# Designing a minibinder against a MarR-type protein

Our target was an HTH marR-type domain-containing protein from Lactobacillales.

Target sequence: MDDIQLFRILGSISRKATTEMNGLVRDLGLDNNLFLYLLRIAENEGLNQVDLSNLLQIDKTTLSRGLKKLEILGYIEKRTGSENKKYKQLFTTIKGSEVANVVANLERDYVNSSLKELNQADKVKLAKILSNIS

Starting binder: SEEERRRYVARARELQRRLREAERSGEGDPELVRLALRYVRRFLENLNVFYFSVIEYLARLVLGQ

Predicted starting complex, target first:
């Protein structure tokens, strides 16, 4: 297997995971990668939109549209910070936090299934290798 | 496994029965009941066990487990 084929395998694994996840969360209104935005907000409450755009490595316009959808669904809310009124901080609502827990458990189940053939030593080695090139 | 699949199907059928009863009686949040029923149907149609993470959560929320 050459280096190009190796890199294409990594891309395929990622695309398969997001494709499956988007299908599973569609009826929650979290398809089109919205589940990723919700999870990152739940993990990092208080981040503003600029921070989140950098964290997700997506453009601000795409993120803004997704955040509006999450707000309309009642999953997130925006709060004005006391020191910086220019950038609102992002928080999950009670409903959004509960849904984020469902999605996080779903993600965990998918990941466990995807990695089931790897023992712990292989997972540790793979994590080190991938960290060096990420 | 075939045995594990039969257990999931049996559980999904039981949850479907209870959710339909909740829908008829007006018990619980009607939107959540309908959403739970939709996820049960998706599982029964394709046997994708990943739907169960959603099914169990919604059922617990609606049916009080």
């Amino acid at each position: 297997m050459d280096d190009i084929q190796l890199f294409r395998i990594l891309g395929s694994i990622s695309r398969k995971a997001t494709t499956e996840m988007n299908g599973l969360v569609r009826d929650l209104g979290l398809d089109n990668n919205l589940f990723l935005y919700l999870l990152r907000i739940a993990e990092n409450e208080g981040l503003n939109q600029v921070d989140l755009s950098n964290l997700l490595q997506i453009d601000k316009t795409t993120l803004s549209r997704g955040l509006k959808k999450l707000e309309i669904l009642g999953y997130i809310e925006k709060r004005t910070g006391s020191e910086n009124k220019k950038y609102k901080q992002l928080f999950t609502t009670i409903k959004g936090s509960e849904v984020a827990n469902v999605v996080a458990n779903l993600e965990r189940d998918y990941v466990n299934s995807s990695l089931k053939e790897l023992n712990q030593a292989d997972k540790v080695k793979l994590a080190k290798i991938l960290s060096n090139i990420s | 496994s075939e045995e594990e699949r039969r257990r999931y199907v049996a559980r999904a059928r039981e949850l479907q029965r209870r959710l339909r009863e909740a829908e008829r009686s007006g018990e619980g949040d009607p939107e959540l009941v309908r959403l739970a029923l939709r996820y049960v149907r998706r599982f029964l149609e394709n046997l994708n066990v990943f739907y169960f993470s959603v099914i169990e959560y919604l059922a617990r929320l609606v049916l009080g487990q």

All the structures and outcomes here were predicted, and none was measured in the laboratory.

## Helix 3 and its neighbors

We began with two binder mutations, S53→D and L61→E, which left predicted binding about the same. S53 had touched the target's L106 and hydrogen-bonded to its D109. Aspartate kept the former contact but lost the bond, facing D109 with a like charge. Glutamate at 61, where leucine had no steady partner, likewise approached the target's E98. The contacts do not explain this tolerance. The starting design remained the current lead.

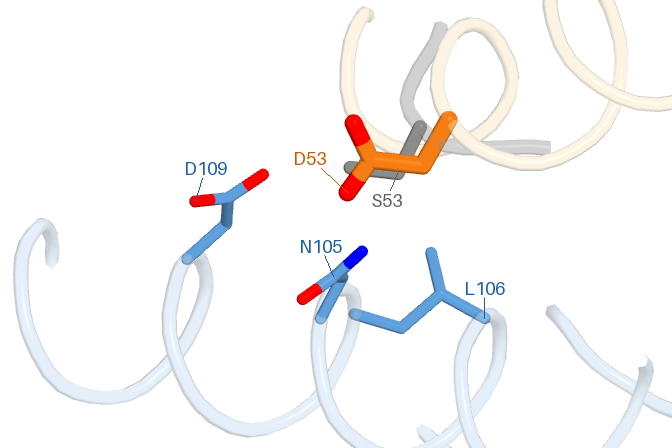
S53→D beside the target's N105, L106 and D109, with the old side chain gray, the new one orange and target residues blue. Each close-up shows one of several predicted models, with close polar atoms joined by dashes; only those that persist from model to model count as bonds in the text.

With Y39→H and S53→M, the predicted interaction suffered badly. The binder's Y39 had hydrogen-bonded to the backbone of the target's L24 and leaned on its D27. Histidine is shorter and methionine lacks serine's hydroxyl, so either could have cost a hydrogen bond, but the variant could not be placed reliably.

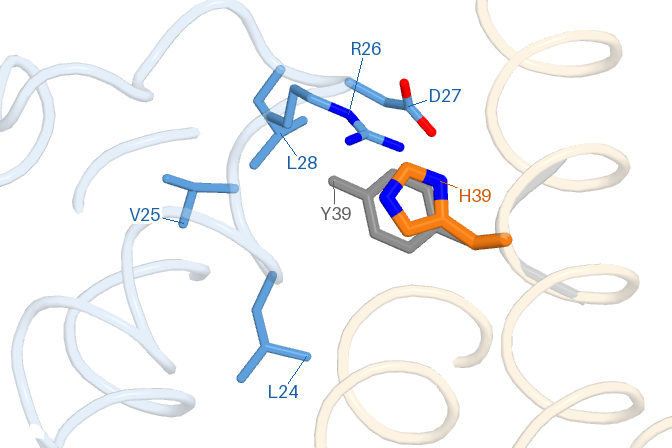
Y39→H, laid onto the earlier design's pose, near target residues L24 to L28.

For F50→N, the predicted verdict was strongly unfavorable. The binder's phenylalanine had nestled among the target's L24, D109, Y110 and S113. A small, polar asparagine presumably could not cover that surface, and no dependable binding arrangement emerged.

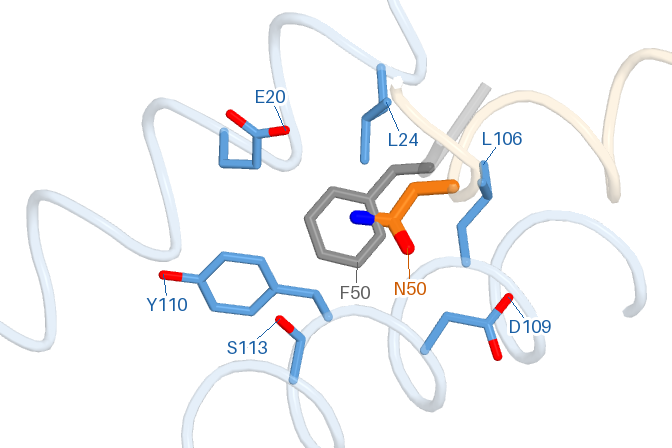
F50→N among the target's E20, L24, L106, D109, Y110 and S113.

With N48→E, the binder was expected to bind much worse. This loop asparagine had hydrogen-bonded to the target's E20. Replacing a neutral amide with an acid may have introduced repulsion, although the variant's position was too uncertain to tell.

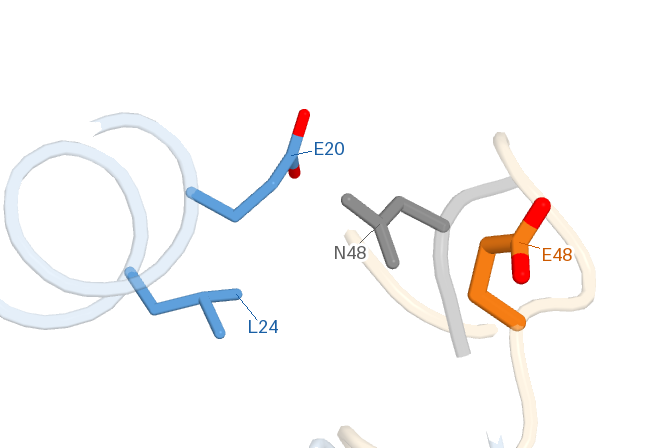
N48→E near the target's E20 and L24.

The modelled interaction benefited from S53→T. Threonine preserved serine's hydrogen bond to the target's D109 and its contact with L106, and also reached N105. The likely lesson is that an added methyl group can fill space while the hydroxyl goes on working. This became the current lead.

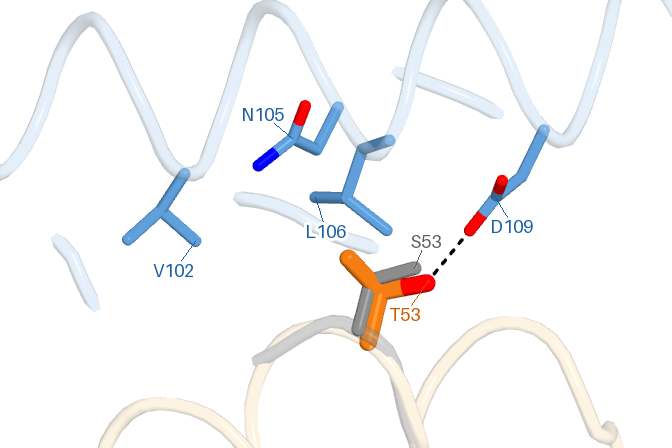
S53→T beside the target's V102, N105, L106 and D109.

## Helix 2 and the target's D27

Turning to Y39→L, the predicted verdict was unfavorable. In the current lead, tyrosine lay against the target's D27 and L28 and bonded to the backbone of L24. Leucine has neither its reach nor its hydroxyl, which may be why the variant found no convincing placement.

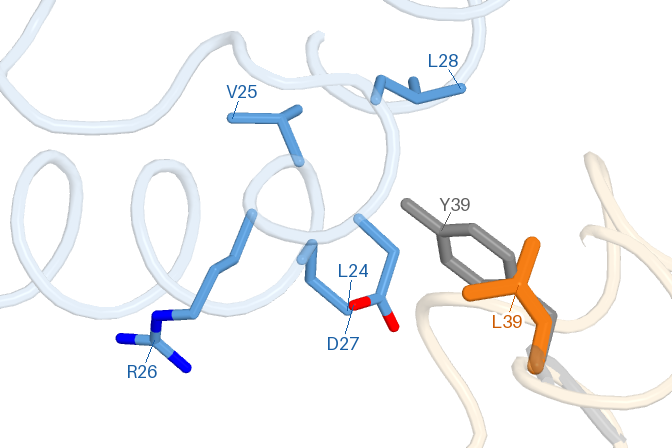
Y39→L, laid onto the earlier design's pose, near target residues L24 to L28.

With L35→F, computed binding was far worse. The binder's leucine had rested against the target's D27, whereas the phenylalanine variant could not be positioned with any assurance. A rigid ring was perhaps too bulky here.

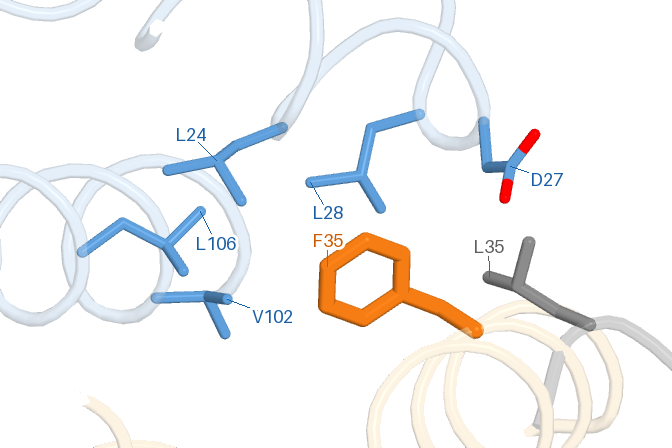
L35→F with the target's L24, D27, L28, V102 and L106.

The predicted interaction gained from L35→I together with V54→A. Isoleucine kept leucine's contact with the target's D27 and added L28. On helix 3, alanine retained valine's contact with the target's L106 but gave up V102.

Elsewhere, the binder's D29 and E31 formed salt bridges to the target's K95, and its L32 settled against that lysine. Meanwhile, the binder's N48 lost its bond to E20, and T53 drew away from N105 and L106. The binder may have shifted slightly, though we cannot credit either mutation alone. Both entered the current lead.

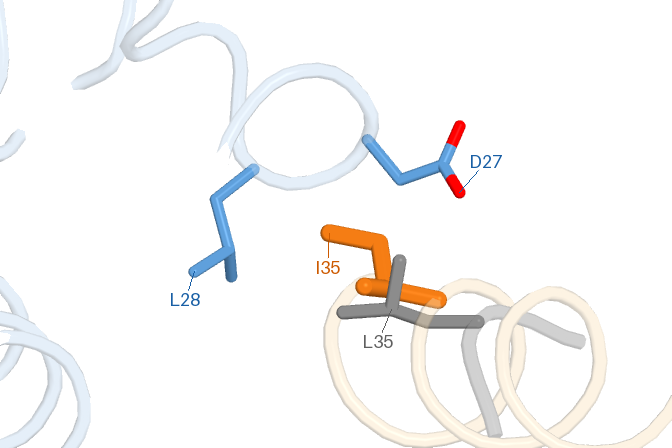
L35→I beside the target's D27 and L28.

## Along helix 3

For V49→P, the computed verdict was unfavorable. Neither residue touched the target consistently. The binder's Y39 gained contact with the target's L28 and its T53 with L106, while its Y57 left L106 and D109. Proline restricts the backbone, so it may have disturbed the start of helix 3.

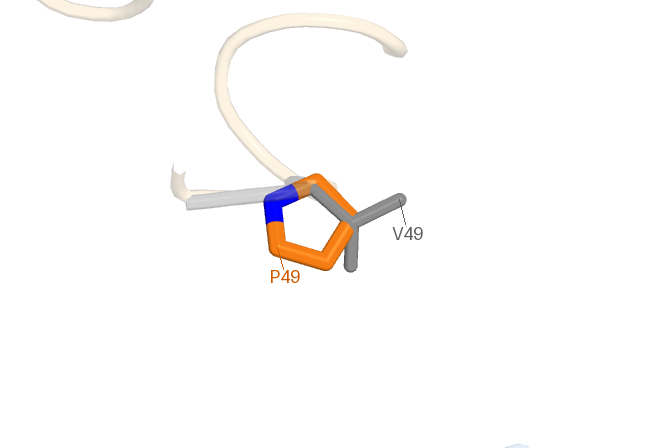
V49→P, with no target residue close enough to be drawn.

With F50→K, the binder was predicted to bind worse. Lysine made a salt bridge to the target's E20 but abandoned phenylalanine's contacts with L24, D109, Y110 and S113. As with asparagine, the inference is that a polar side chain poorly replaces this broad, nonpolar ring, even when it finds a charged partner.

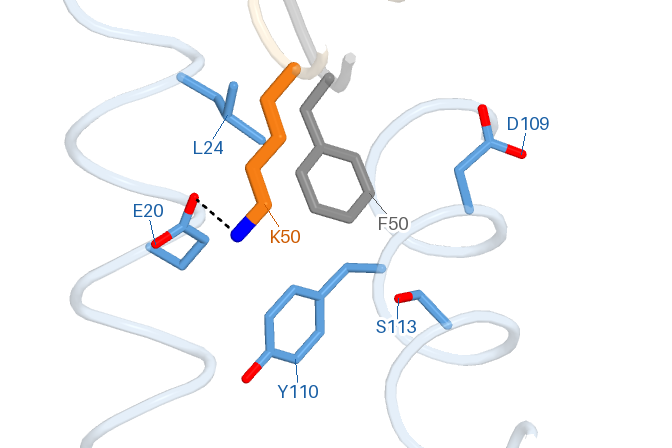
F50→K among the target's E20, L24, D109, Y110 and S113.

The modelled interaction improved with E56→A and L61→I. Binder position 56 had no steady partner before or after, and isoleucine at 61 touched the target's E98 as leucine by now did. The binder's Y39 regained the target's L28, and its T53 regained N105 and L106. In exchange, its I35 left L28, and its Y57 lost L106 and a hydrogen bond to D109.

Alanine favors helices, and removing an acid might help opposite an acidic surface, but the contacts offer no clear explanation. The pair was carried forward in the current lead.

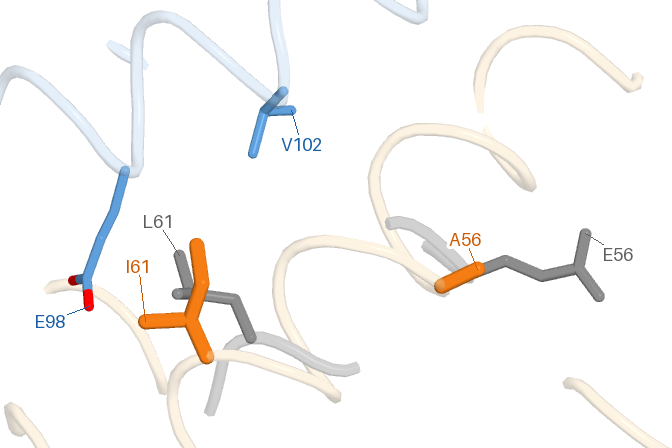
L61→I and E56→A, with the target's E98 and V102.

## Around the target's K95 and E98

Looking at L32→E, the predicted verdict was sharply negative. The binder's leucine had lain against the target's K95. You might expect glutamate to pair with that lysine, but it ended up near the target's E98, where repulsion probably worked against it. The binder also lost the salt bridge from D29 to K95, and the contacts from I35 to D27 and from A54 to L106.

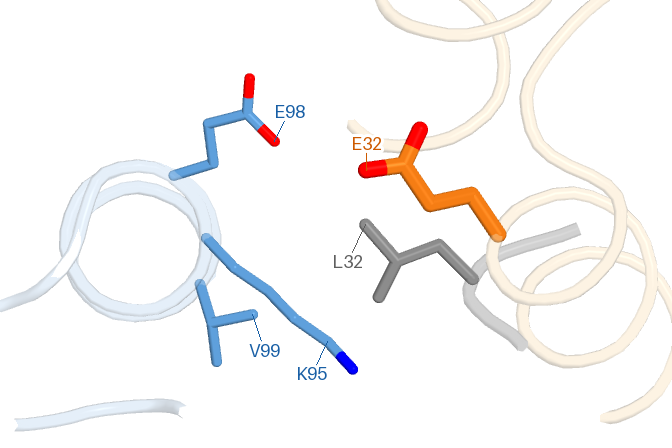
L32→E near the target's K95, E98 and V99.

With E31→R and L58→M, the binder was expected to bind far worse. Its E31 had formed a salt bridge with the target's K95, whereas arginine merely grazed L28, L73 and Y75. Methionine kept leucine's contacts with the target's L28 and V102. The binder's I35 regained L28, but its T53 and Y57 lost their contact and hydrogen bond, respectively, with N105. The charge reversal is a natural suspect, although neither mutation was tested alone.

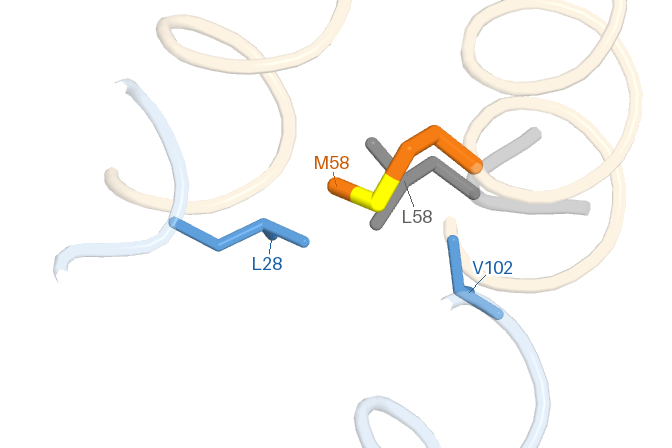
L58→M beside the target's L28 and V102.

The predicted interaction suffered with L32→M and Y57→R. Methionine still touched the target's K95. Arginine kept tyrosine's contact with the target's V102 and a hydrogen bond to N105, but no longer lay snugly against N105, and the binder's I35 slipped off D27. Both replacements are flexible and may have been costlier to hold in place. Their effects cannot be separated.

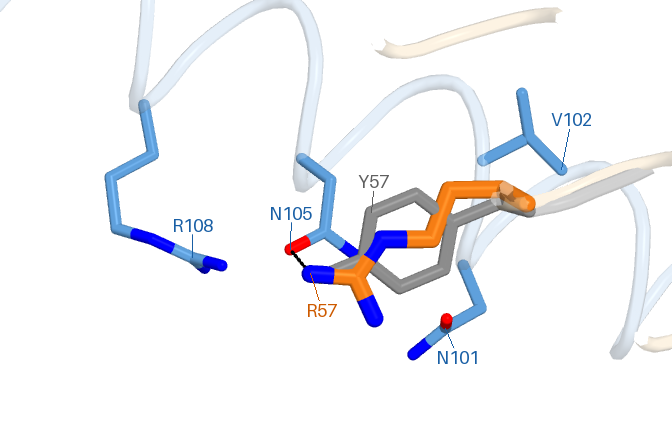
Y57→R near the target's N101, V102, N105 and R108.

## The D27 and N105 faces

For I35→F, the computed verdict was strongly unfavorable. Isoleucine had touched the target's D27, and the variant had no trustworthy placement. This echoed L35→F, again suggesting that the site suits a branched aliphatic side chain better than a ring.

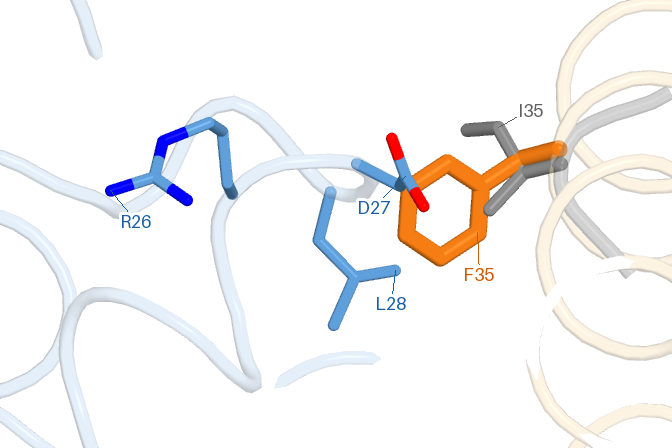
I35→F, laid onto the earlier design's pose, beside the target's R26, D27 and L28.

With Y57→F, the binder was expected to bind about as well as the current lead. The ring still met the target's V102 and N105, but the hydrogen bond to N105 went with the hydroxyl. That bond apparently added little while the ring was present. We kept the tyrosine.

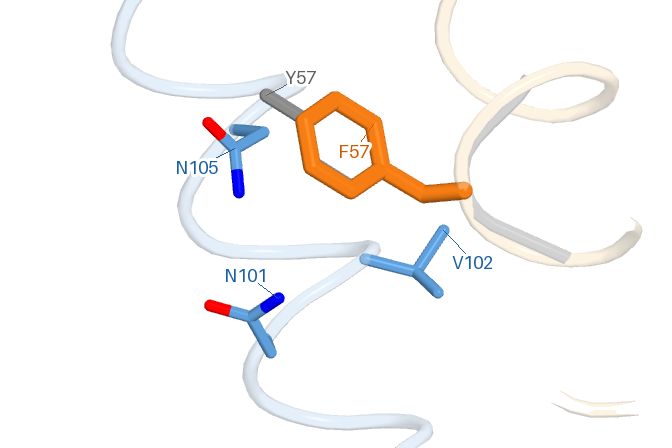
Y57→F beside the target's N101, V102 and N105.

The modelled interaction was weakened by R42→S. The binder's arginine had lain along the target's D27 and formed a salt bridge with it. Serine, short and uncharged, hardly reached that residue, and the binder's L32 also lost the target's K95. Length and positive charge probably both mattered.

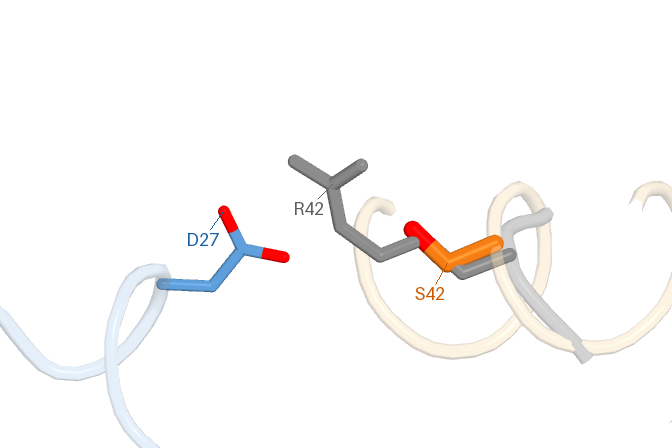
R42→S opposite the target's D27.

For I35→F combined with L58→F, the predicted verdict was heavily unfavorable. The ring at 35 met the target's L28 instead of D27, while the ring at 58 kept V102 but lost L28. The binder's Y39 and R42 no longer fitted closely against D27, and its L32 left K95. Since I35→F alone had already fared very poorly, this tells us little about L58→F.

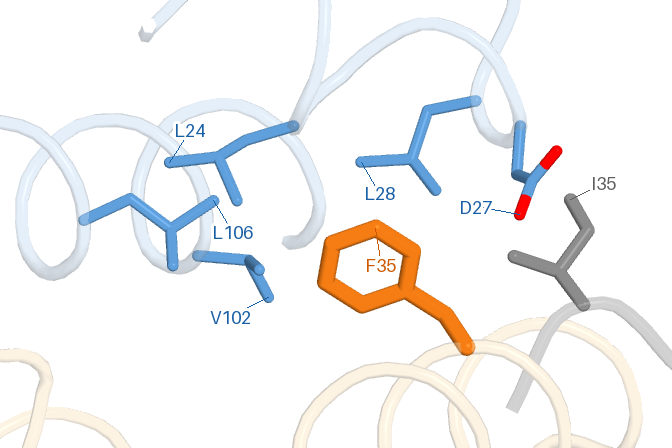
I35→F with the target's L24, D27, L28, V102 and L106.

With Y57→S, the binder was predicted to bind better. Serine retained contact with the target's V102 and a hydrogen bond to N105, while shedding the ring that had pressed against N105. Tyrosine and phenylalanine had performed alike, and arginine had appeared in a poorer variant, so less bulk may have let the helix sit more comfortably. This became the current lead.

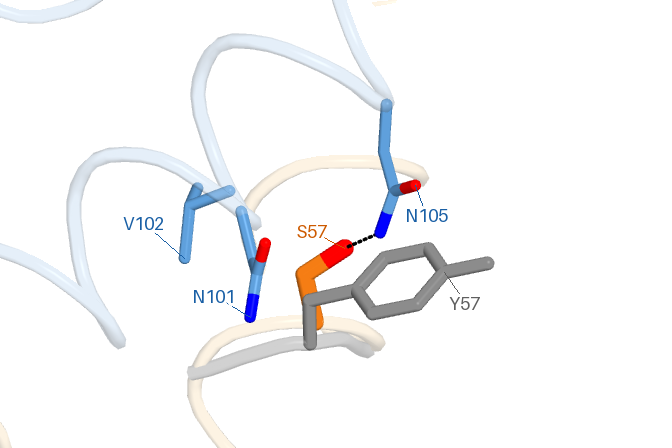
Y57→S beside the target's N101, V102 and N105.

## The whole interface

That last design was the best overall. It carried L35→I, S53→T, V54→A, E56→A, Y57→S and L61→I, and was predicted to bind far better than the starting binder, with a confidently modelled interface.

Final binder: SEEERRRYVARARELQRRLREAERSGEGDPELVRIALRYVRRFLENLNVFYFTAIASLARIVLGQ

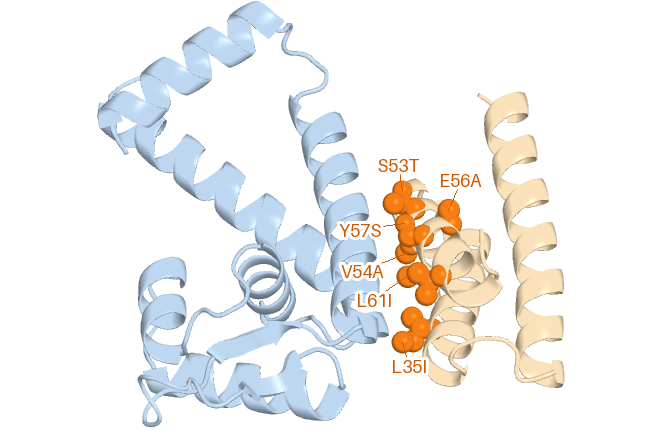
The final complex, with the target pale blue, the binder pale orange and side chains that differ from the start as orange spheres.

So what does this target want? Along the binder's helix 2, the predictions favor isoleucine at 35 against the target's D27 and L28, and tyrosine at 39 reaching the backbone of L24. They favor arginine at 42 pairing with D27, as the binder's untested R38 also did. Near the target's K95, they favor keeping leucine at 32 and the acids at 29 and 31, although only D29 retained its salt bridge in the final model.

On helix 3, they favor phenylalanine at 50 across the target's L24, D109, Y110 and S113. Small hydroxyl-bearing side chains suited 53 and 57, with threonine bonding to the target's D109 and serine to N105. The binder's A54, L58 and I61 supplied nonpolar contact with the target's L106, V102 and E98, respectively, though their individual contributions were never isolated.

The predictions argue against phenylalanine at binder position 35, leucine at 39, serine at 42, proline at 49 and polar replacements at 50. They also disfavor glutamate at 32 or 48, close to the target's own acids. Overall, they favor keeping the aromatic anchors at 39 and 50 and the charge pair at 42, with compact side chains along the middle of helix 3.